Nanobody variants against a bacterial HTH hxlR-type domain-containing protein

Target, a bacterial HTH hxlR-type domain-containing protein: MLDQVGDKWSMLILIALAAGPRRFSALARLLPDISKRMLTQTLRGLERDGFVEREVFATKPPSVEYRLSDLGSTLLDPLAQLVRWAERSHPAIRSAQTRFDAAGG

Starting nanobody binder, numbered sequentially along its chain: EVKLVESGGGLVQPGGSLRLSCAASGFTIIIHLMGWYRQTPGKQRDLVADIDYFGITHYGDSVKGRFTISRDNTKNTVYLQMNSLKPEDTAVYYCARLATTTSRRLDYWGQGTQVTVSS

This is the structural model for those sequences.
């Protein structure tokens, strides 16, 4: 469980979908550092675990969107607390990184 | 509990400015789609502006260029700067956290703050 929601790309995709449904290309634009292969793999994992649902619309050509499931939406509050902690802690983390780097790691 | 409290509304002359604030408690705004909507009597609530985690904003056509949404994550607060106000901007302004899953809407709304633009 933690392996599936604890990785960077899973967290960022869940955050991106907090704003509403998105197509694959929109997710790729929001996350420019993810490869298409990794985005595909991560979305499949989130779908398999029931956090994300893929919806196909009967248009011509068919259009596809990804969205949070009800279960996936329950992750947002814990995730938000983690993100807030990370932002609040950023100065201390930067100071520790500077000390580590100055000491030659 | 999730709670949104709007403030900063009031009476202002045409051409004036107001800044609305929305203090959030019970959750952290940073990852959510946060927005401002407005409603005049007998009308549906219309989008004024929203902002997401990535800092991407959207504005209603009638307010574009005059209104600016922003947020302060350390204060857990969303703002709406309203410039060049017009009588048609008169409405109750609501702060919202918006979400839709595959089966339901999970929206949270504040109580609203009245903005009145008249001479």

All structures and effects on binding are computed predictions rather than measurements.

1. The first round combines Thr28Phe + Ser103Gln. In the starting binder, the initial baseline, Thr28 of CDR1 rests against target Ala80 and Arg84, while Ser103 of CDR3 hydrogen-bonds to target Asp70. The variant is predicted to associate less readily than the baseline and is dropped. Its placement on the target is uncertain, and neither mutation can be blamed alone.

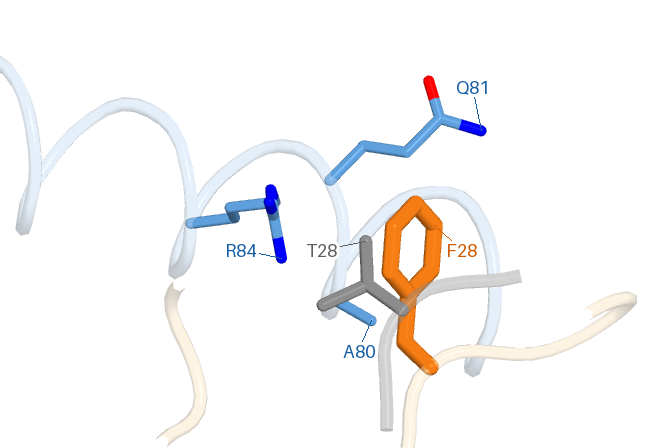
Thr28Phe beside target Ala80, Gln81 and Arg84, with the old side chain gray, the new one orange and target residues blue. In every panel, a dashed line is a polar contact in that particular model; a bond that most other predictions lack is treated as absent in the text.

2. Leu106Pro alters a CDR3 residue that only grazes target Ser73. Within the binder, this change decreases predicted affinity, so the baseline stands. No reliable binding geometry emerges. With so little direct contact at stake, proline may act by restricting the loop's backbone.

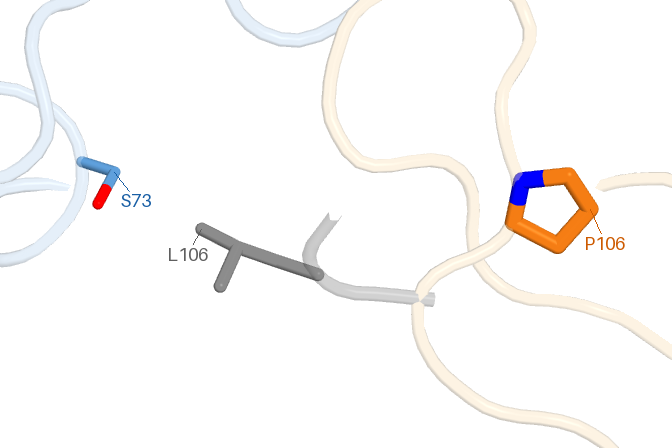
Leu106Pro near target Ser73, with the variant superimposed on the baseline's pose.

3. Ile31Met replaces a CDR1 side chain nestled among target Ile15, Leu76, Ala80 and Val83. The mutation weakens predicted binding and is discarded. The complex cannot be modelled with confidence, but long, flexible methionine plausibly fits this nonpolar helical patch less well than a compact, branched residue.

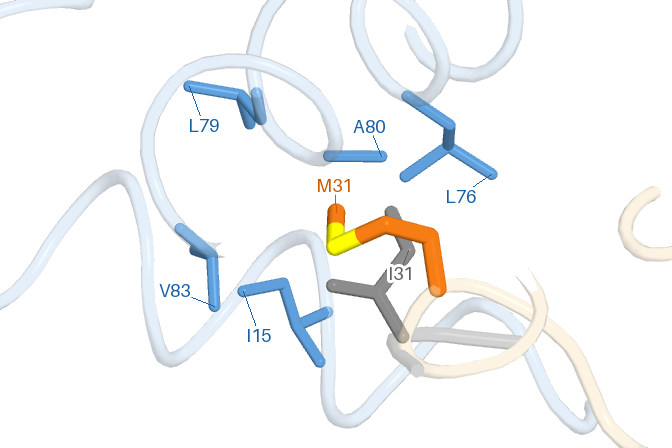
Ile31Met among target Ile15, Leu76, Leu79, Ala80 and Val83.

4. His32Tyr changes a CDR1 residue lying against target Leu76. The variant is predicted to associate far more readily and becomes the baseline. Tyr32 keeps that contact and adds a hydrogen bond to target Asp77, probably benefiting from a ring for packing and a hydroxyl that can reach the carboxylate. Elsewhere, binder Tyr53 meets target Leu12, and binder Thr100 forms a backbone hydrogen bond with target Ala18.

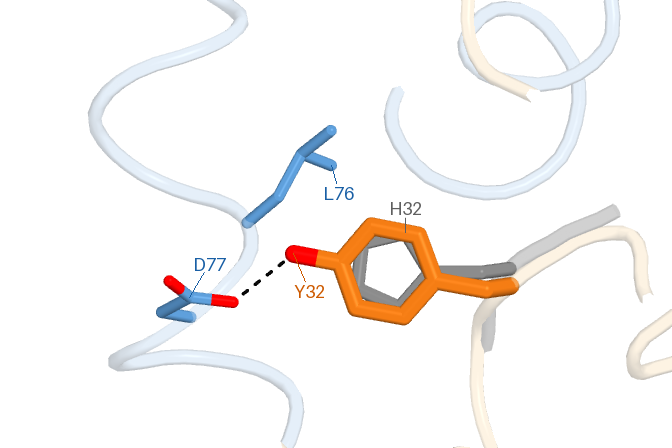
His32Tyr beside target Leu76 and Asp77.

5. Thr102Phe alters a CDR3 residue that touches target strand residues Glu53 and Arg67 and pairs its backbone with target Leu68. The change greatly decreases predicted affinity and is rejected. Phe102 retains these contacts and reaches target Glu55, but contacts shift elsewhere, and those just gained by binder Tyr53 and Thr100 vanish. A bulky ring on this charged surface may displace the binder.

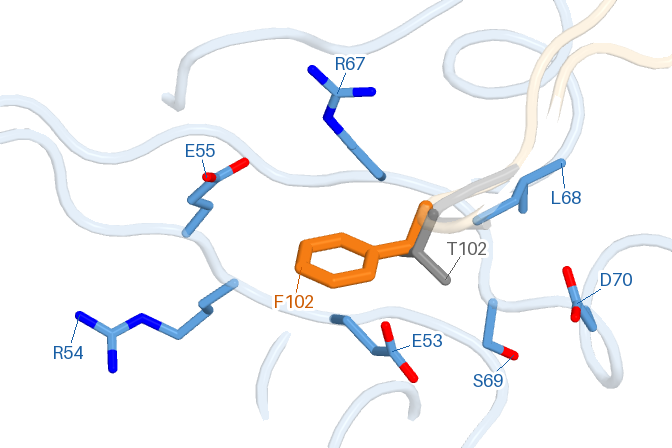
Thr102Phe beside target Glu53, Glu55, Arg67 and Leu68.

6. Tyr32Leu replaces the binder ring that contacts target Leu76 and hydrogen-bonds to target Asp77. The mutation weakens predicted binding, so tyrosine stays. Leu32 makes no consistent contact with the target. New contacts elsewhere, including binder Ile30 against target Arg84, apparently cannot compensate for the missing ring and hydroxyl.

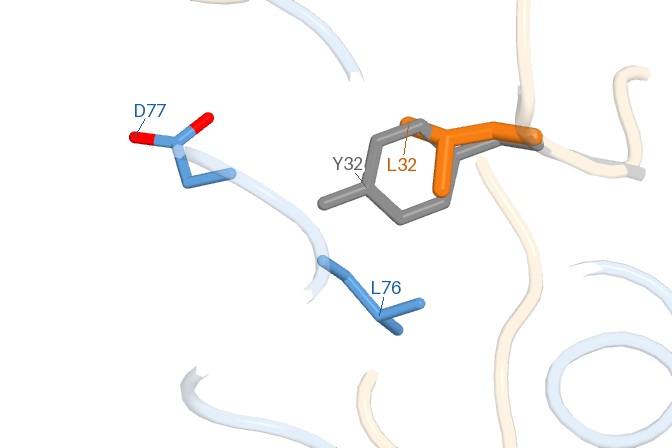
Tyr32Leu beside target Leu76 and Asp77.

7. Phe54Tyr adds a hydroxyl to a CDR2 ring that sits against target Ala16, Leu30 and Leu31. The variant is predicted to associate far less readily than the baseline and is dropped. Its geometry is uncertain, but a likely cost is burying a polar group among nonpolar side chains that offer it no hydrogen bond.

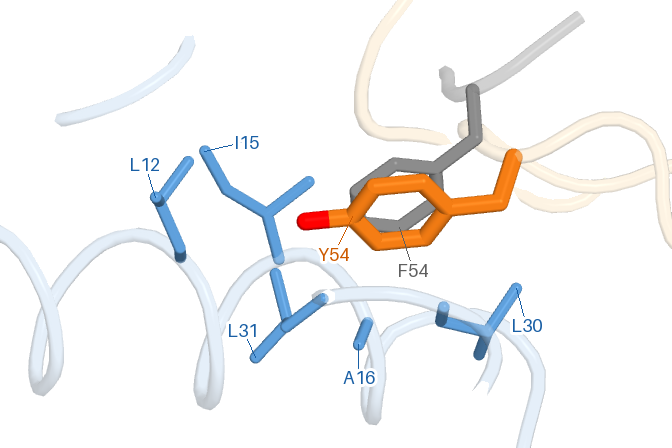
Phe54Tyr among target Leu12, Ile15, Ala16, Leu30 and Leu31.

8. Leu33Phe enlarges the CDR1 residue that touches target Ala19. This change sharply decreases the binder's predicted affinity, and leucine is retained. The variant has no dependable modelled placement. A close approach to the small target alanine may leave too little room for an aromatic ring.

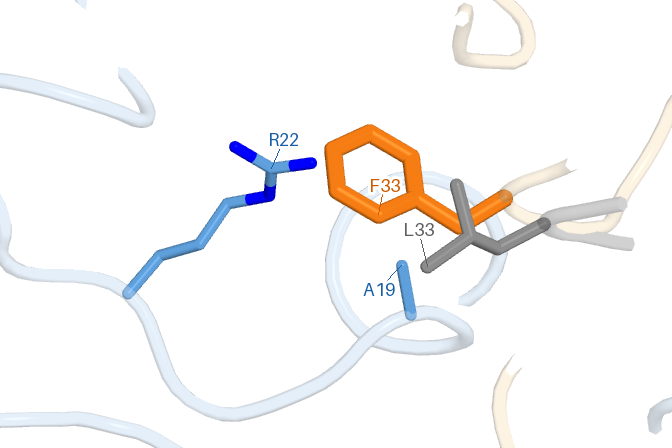
Leu33Phe near target Ala19 and Arg22.

9. Ile31Val + Leu98Arg changes two loops. Binder Ile31 contacts target Ile15, Leu76, Ala80 and Val83, whereas Leu98 in CDR3 only brushes target Ala18. The pair improves predicted binding and joins the baseline. Val31 keeps all those partners except Val83, and Arg98 remains marginal. Binder Ile30 gains target Ala80, and the backbone of binder Thr74 hydrogen-bonds to target Arg84. The interface may settle more snugly, but neither mutation can be credited separately.

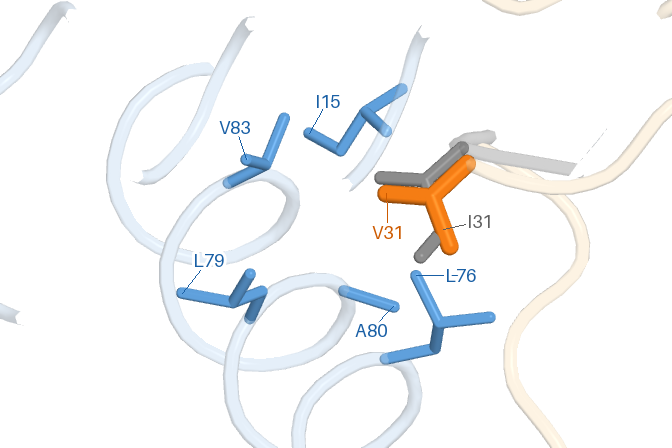
Ile31Val among target Ile15, Leu76, Leu79, Ala80 and Val83.

10. Thr100Asn + Thr102Phe alters two CDR3 residues whose backbones bond to target Ala18 and Leu68, respectively; the second also touches target Glu53 and Arg67. The variant is predicted to associate less readily and is set aside. Asn100 loses its bond and merely skims target Gly20 and Pro21, while Phe102 again adds target Glu55. Round 5 makes phenylalanine a likely contributor, leaving asparagine's effect unresolved.

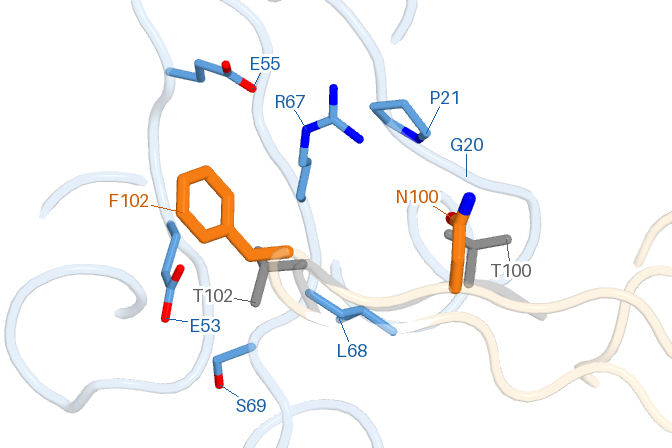
Thr100Asn + Thr102Phe near target Gly20, Pro21, Glu53, Glu55, Arg67 and Leu68.

11. Ile30Pro replaces a CDR1 residue spanning Ala80, Val83 and Glu87 on a target helix. Within the binder, the change decreases predicted affinity and is not kept. Pro30 reaches only target Val83, suggesting a cost from reduced packing or a stiffer loop. A salt bridge from binder Asp52 to target Arg22, present in the starting design, reappears without offsetting the loss.

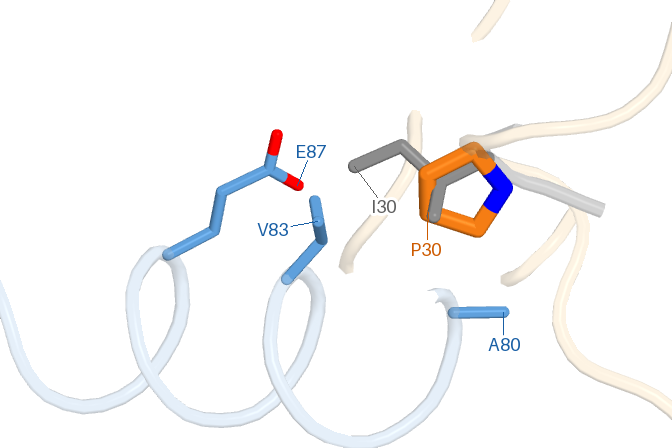
Ile30Pro beside target Ala80, Val83 and Glu87.

12. Phe27Tyr + Tyr32Met lies within CDR1, where Phe27 grazes target Asp77 and Tyr32 engages target Leu76 and Asp77. The pair weakens predicted binding, leaving the baseline unchanged. Tyr27 stays peripheral, and Met32 touches target Leu76 but makes no hydrogen bond. Binder Val31 also shifts from target Leu76 to Val83. Losing Tyr32 is the likelier cause given round 6, though this round does not isolate it.

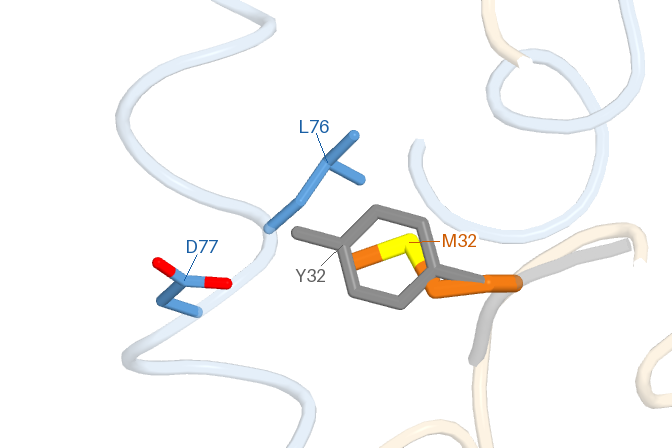
Tyr32Met beside target Leu76 and Asp77.

13. Thr100Tyr enlarges the CDR3 residue whose backbone bonds to target Ala18. The variant is predicted to associate about as readily as the baseline, which is retained. Tyr100 preserves the bond and lies across target Ala19, Gly20 and Pro21. Contacts elsewhere are both gained and lost, so the changes may roughly cancel.

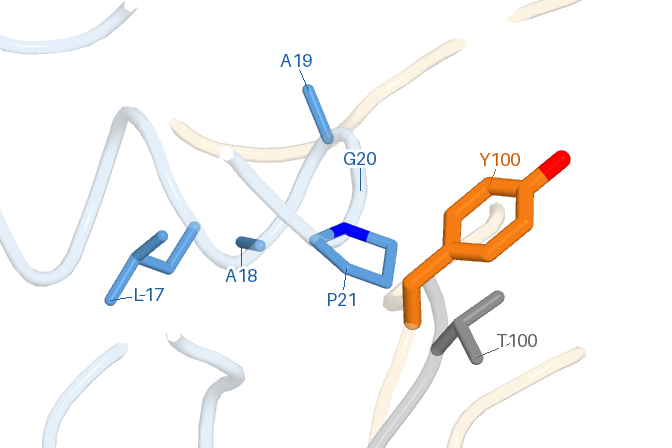
Thr100Tyr beside target Ala18, Ala19, Gly20 and Pro21.

14. Val31Asp + Thr101Tyr affects two patches. Binder Val31 nestles against target Ile15, Leu76 and Ala80, while Thr101 in CDR3 touches target Ser69 and hydrogen-bonds to target Asp70. Together the changes greatly decrease predicted affinity and are rejected. No trustworthy arrangement of the complex emerges. Burying a charge at position 31, crowding position 101, or both could be responsible.

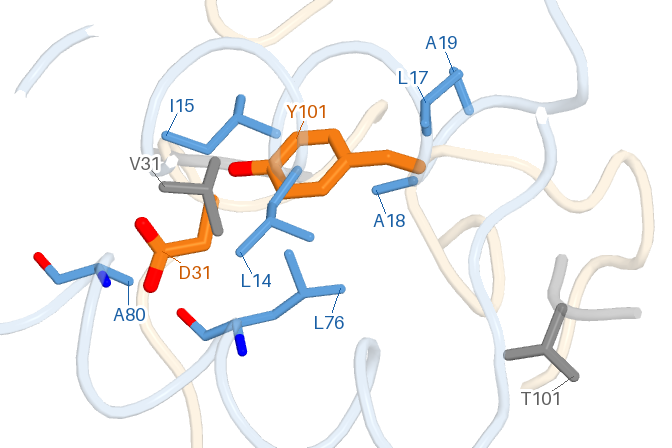
Val31Asp + Thr101Tyr superimposed on the baseline's pose, with target residues including Ile15, Ala18, Leu76 and Ala80.

15. Ala99Leu extends a CDR3 side chain that scarcely reaches target Ala18. The mutation improves predicted binding and is carried into the baseline. Leu99 fits against target Ala18 and Leu76, probably filling nonpolar space that alanine leaves open. Binder Asp52 regains its salt bridge to target Arg22, although binder Tyr53 loses target Leu12 and binder Thr100 loses its backbone bond.

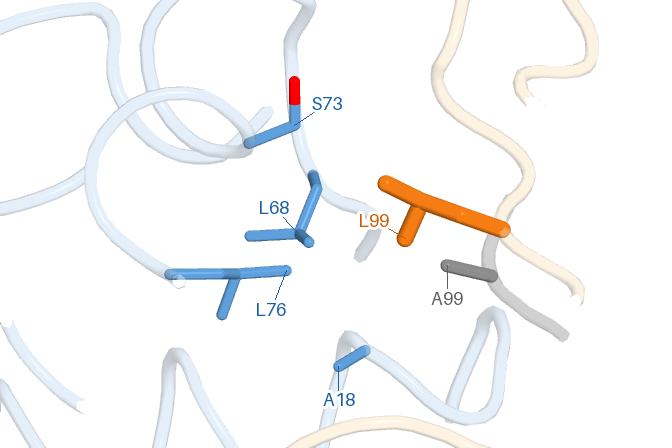
Ala99Leu among target Ala18, Leu68, Ser73 and Leu76.

16. Asp52Gln replaces the CDR2 carboxylate that pairs with target Arg22. The variant is predicted to associate far less readily, so aspartate stays. Its bound geometry is unresolved, but neutral glutamine cannot form a salt bridge. The charge pairing therefore seems important, even though it is not seen in every earlier model.

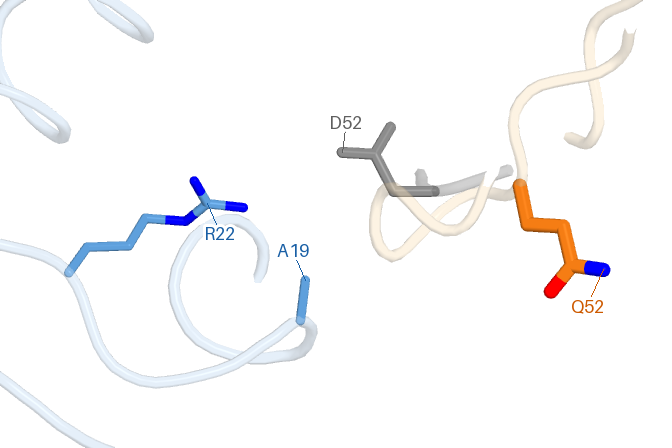
Asp52Gln near target Ala19 and Arg22.

17. Ser103His exchanges the CDR3 serine that hydrogen-bonds to target Asp70. The change leaves the binder's predicted affinity essentially unaltered and is not adopted. His103 makes only glancing contact with target Glu53 and Asp70, while binder Thr102 adds a hydrogen bond to the backbone of target Leu68. The serine's bond appears dispensable.

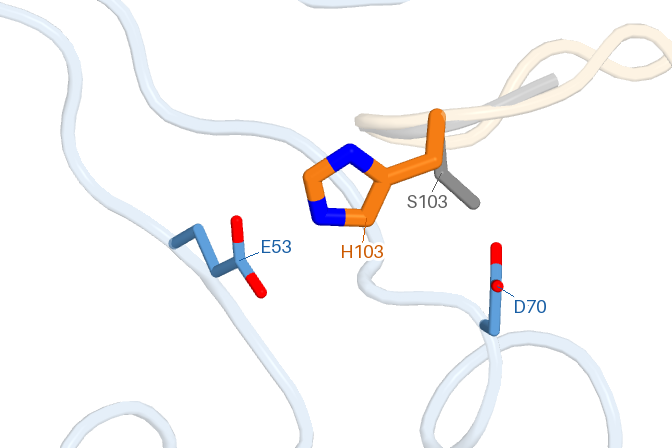
Ser103His near target Glu53 and Asp70.

18. Ser103Glu replaces the same binder serine, still hydrogen-bonded to target Asp70 in the baseline. The mutation has no appreciable effect on predicted binding, and serine remains. Glu103 lies against target Asp70, bringing two negative charges together. The contacts do not explain why this is tolerated, although exposure to solvent could soften the repulsion.

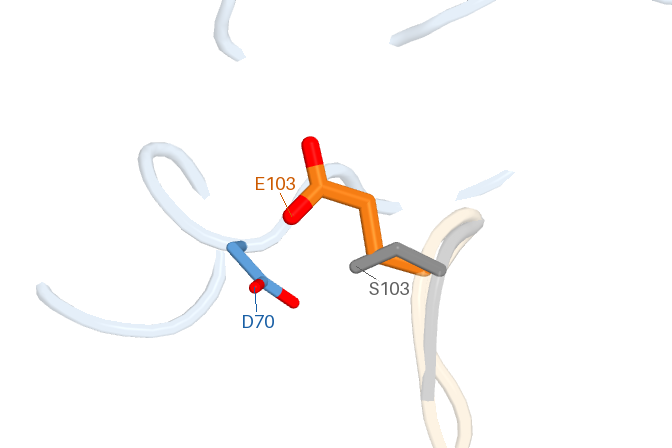
Ser103Glu beside target Asp70.

The best design overall carries Ile31Val + His32Tyr + Leu98Arg + Ala99Leu. Its interface is modelled with confidence, and its predicted binding is far better than that of the starting nanobody.

Final sequence: EVKLVESGGGLVQPGGSLRLSCAASGFTIIVYLMGWYRQTPGKQRDLVADIDYFGITHYGDSVKGRFTISRDNTKNTVYLQMNSLKPEDTAVYYCARRLTTTSRRLDYWGQGTQVTVSS

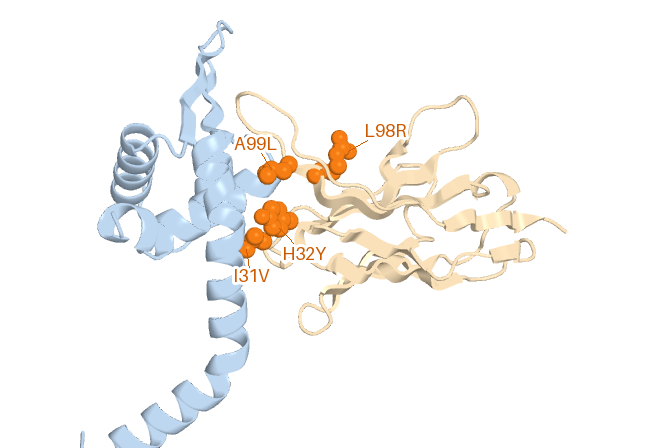
The whole final complex, with the target pale blue, the binder pale orange and the side chains that differ from the start shown as orange spheres.

Against this target, the predictions favor closely fitted nonpolar side chains over the helices and adjoining loop. On the binder, that means isoleucine at 30, a compact branched residue at 31, leucines at 33 and 99, and phenylalanine at 54. They also favor two polar anchors: binder Tyr32, which combines packing against target Leu76 with a hydrogen bond to target Asp77, and binder Asp52 opposite target Arg22. Binder Thr101 and Thr102 hold CDR3 along target Arg67 to Asp70, whereas binder positions 100 and 103 tolerate some variety without predicted gain.

The predictions disfavor phenylalanine at binder positions 33 and 102, an added hydroxyl at 54, methionine at 31, proline at 30 or 106, and loss of either the tyrosine at 32 or the negative charge at 52. A charge at 31 and large rings at 28 or 101 are also suspect, although each appears only alongside another mutation.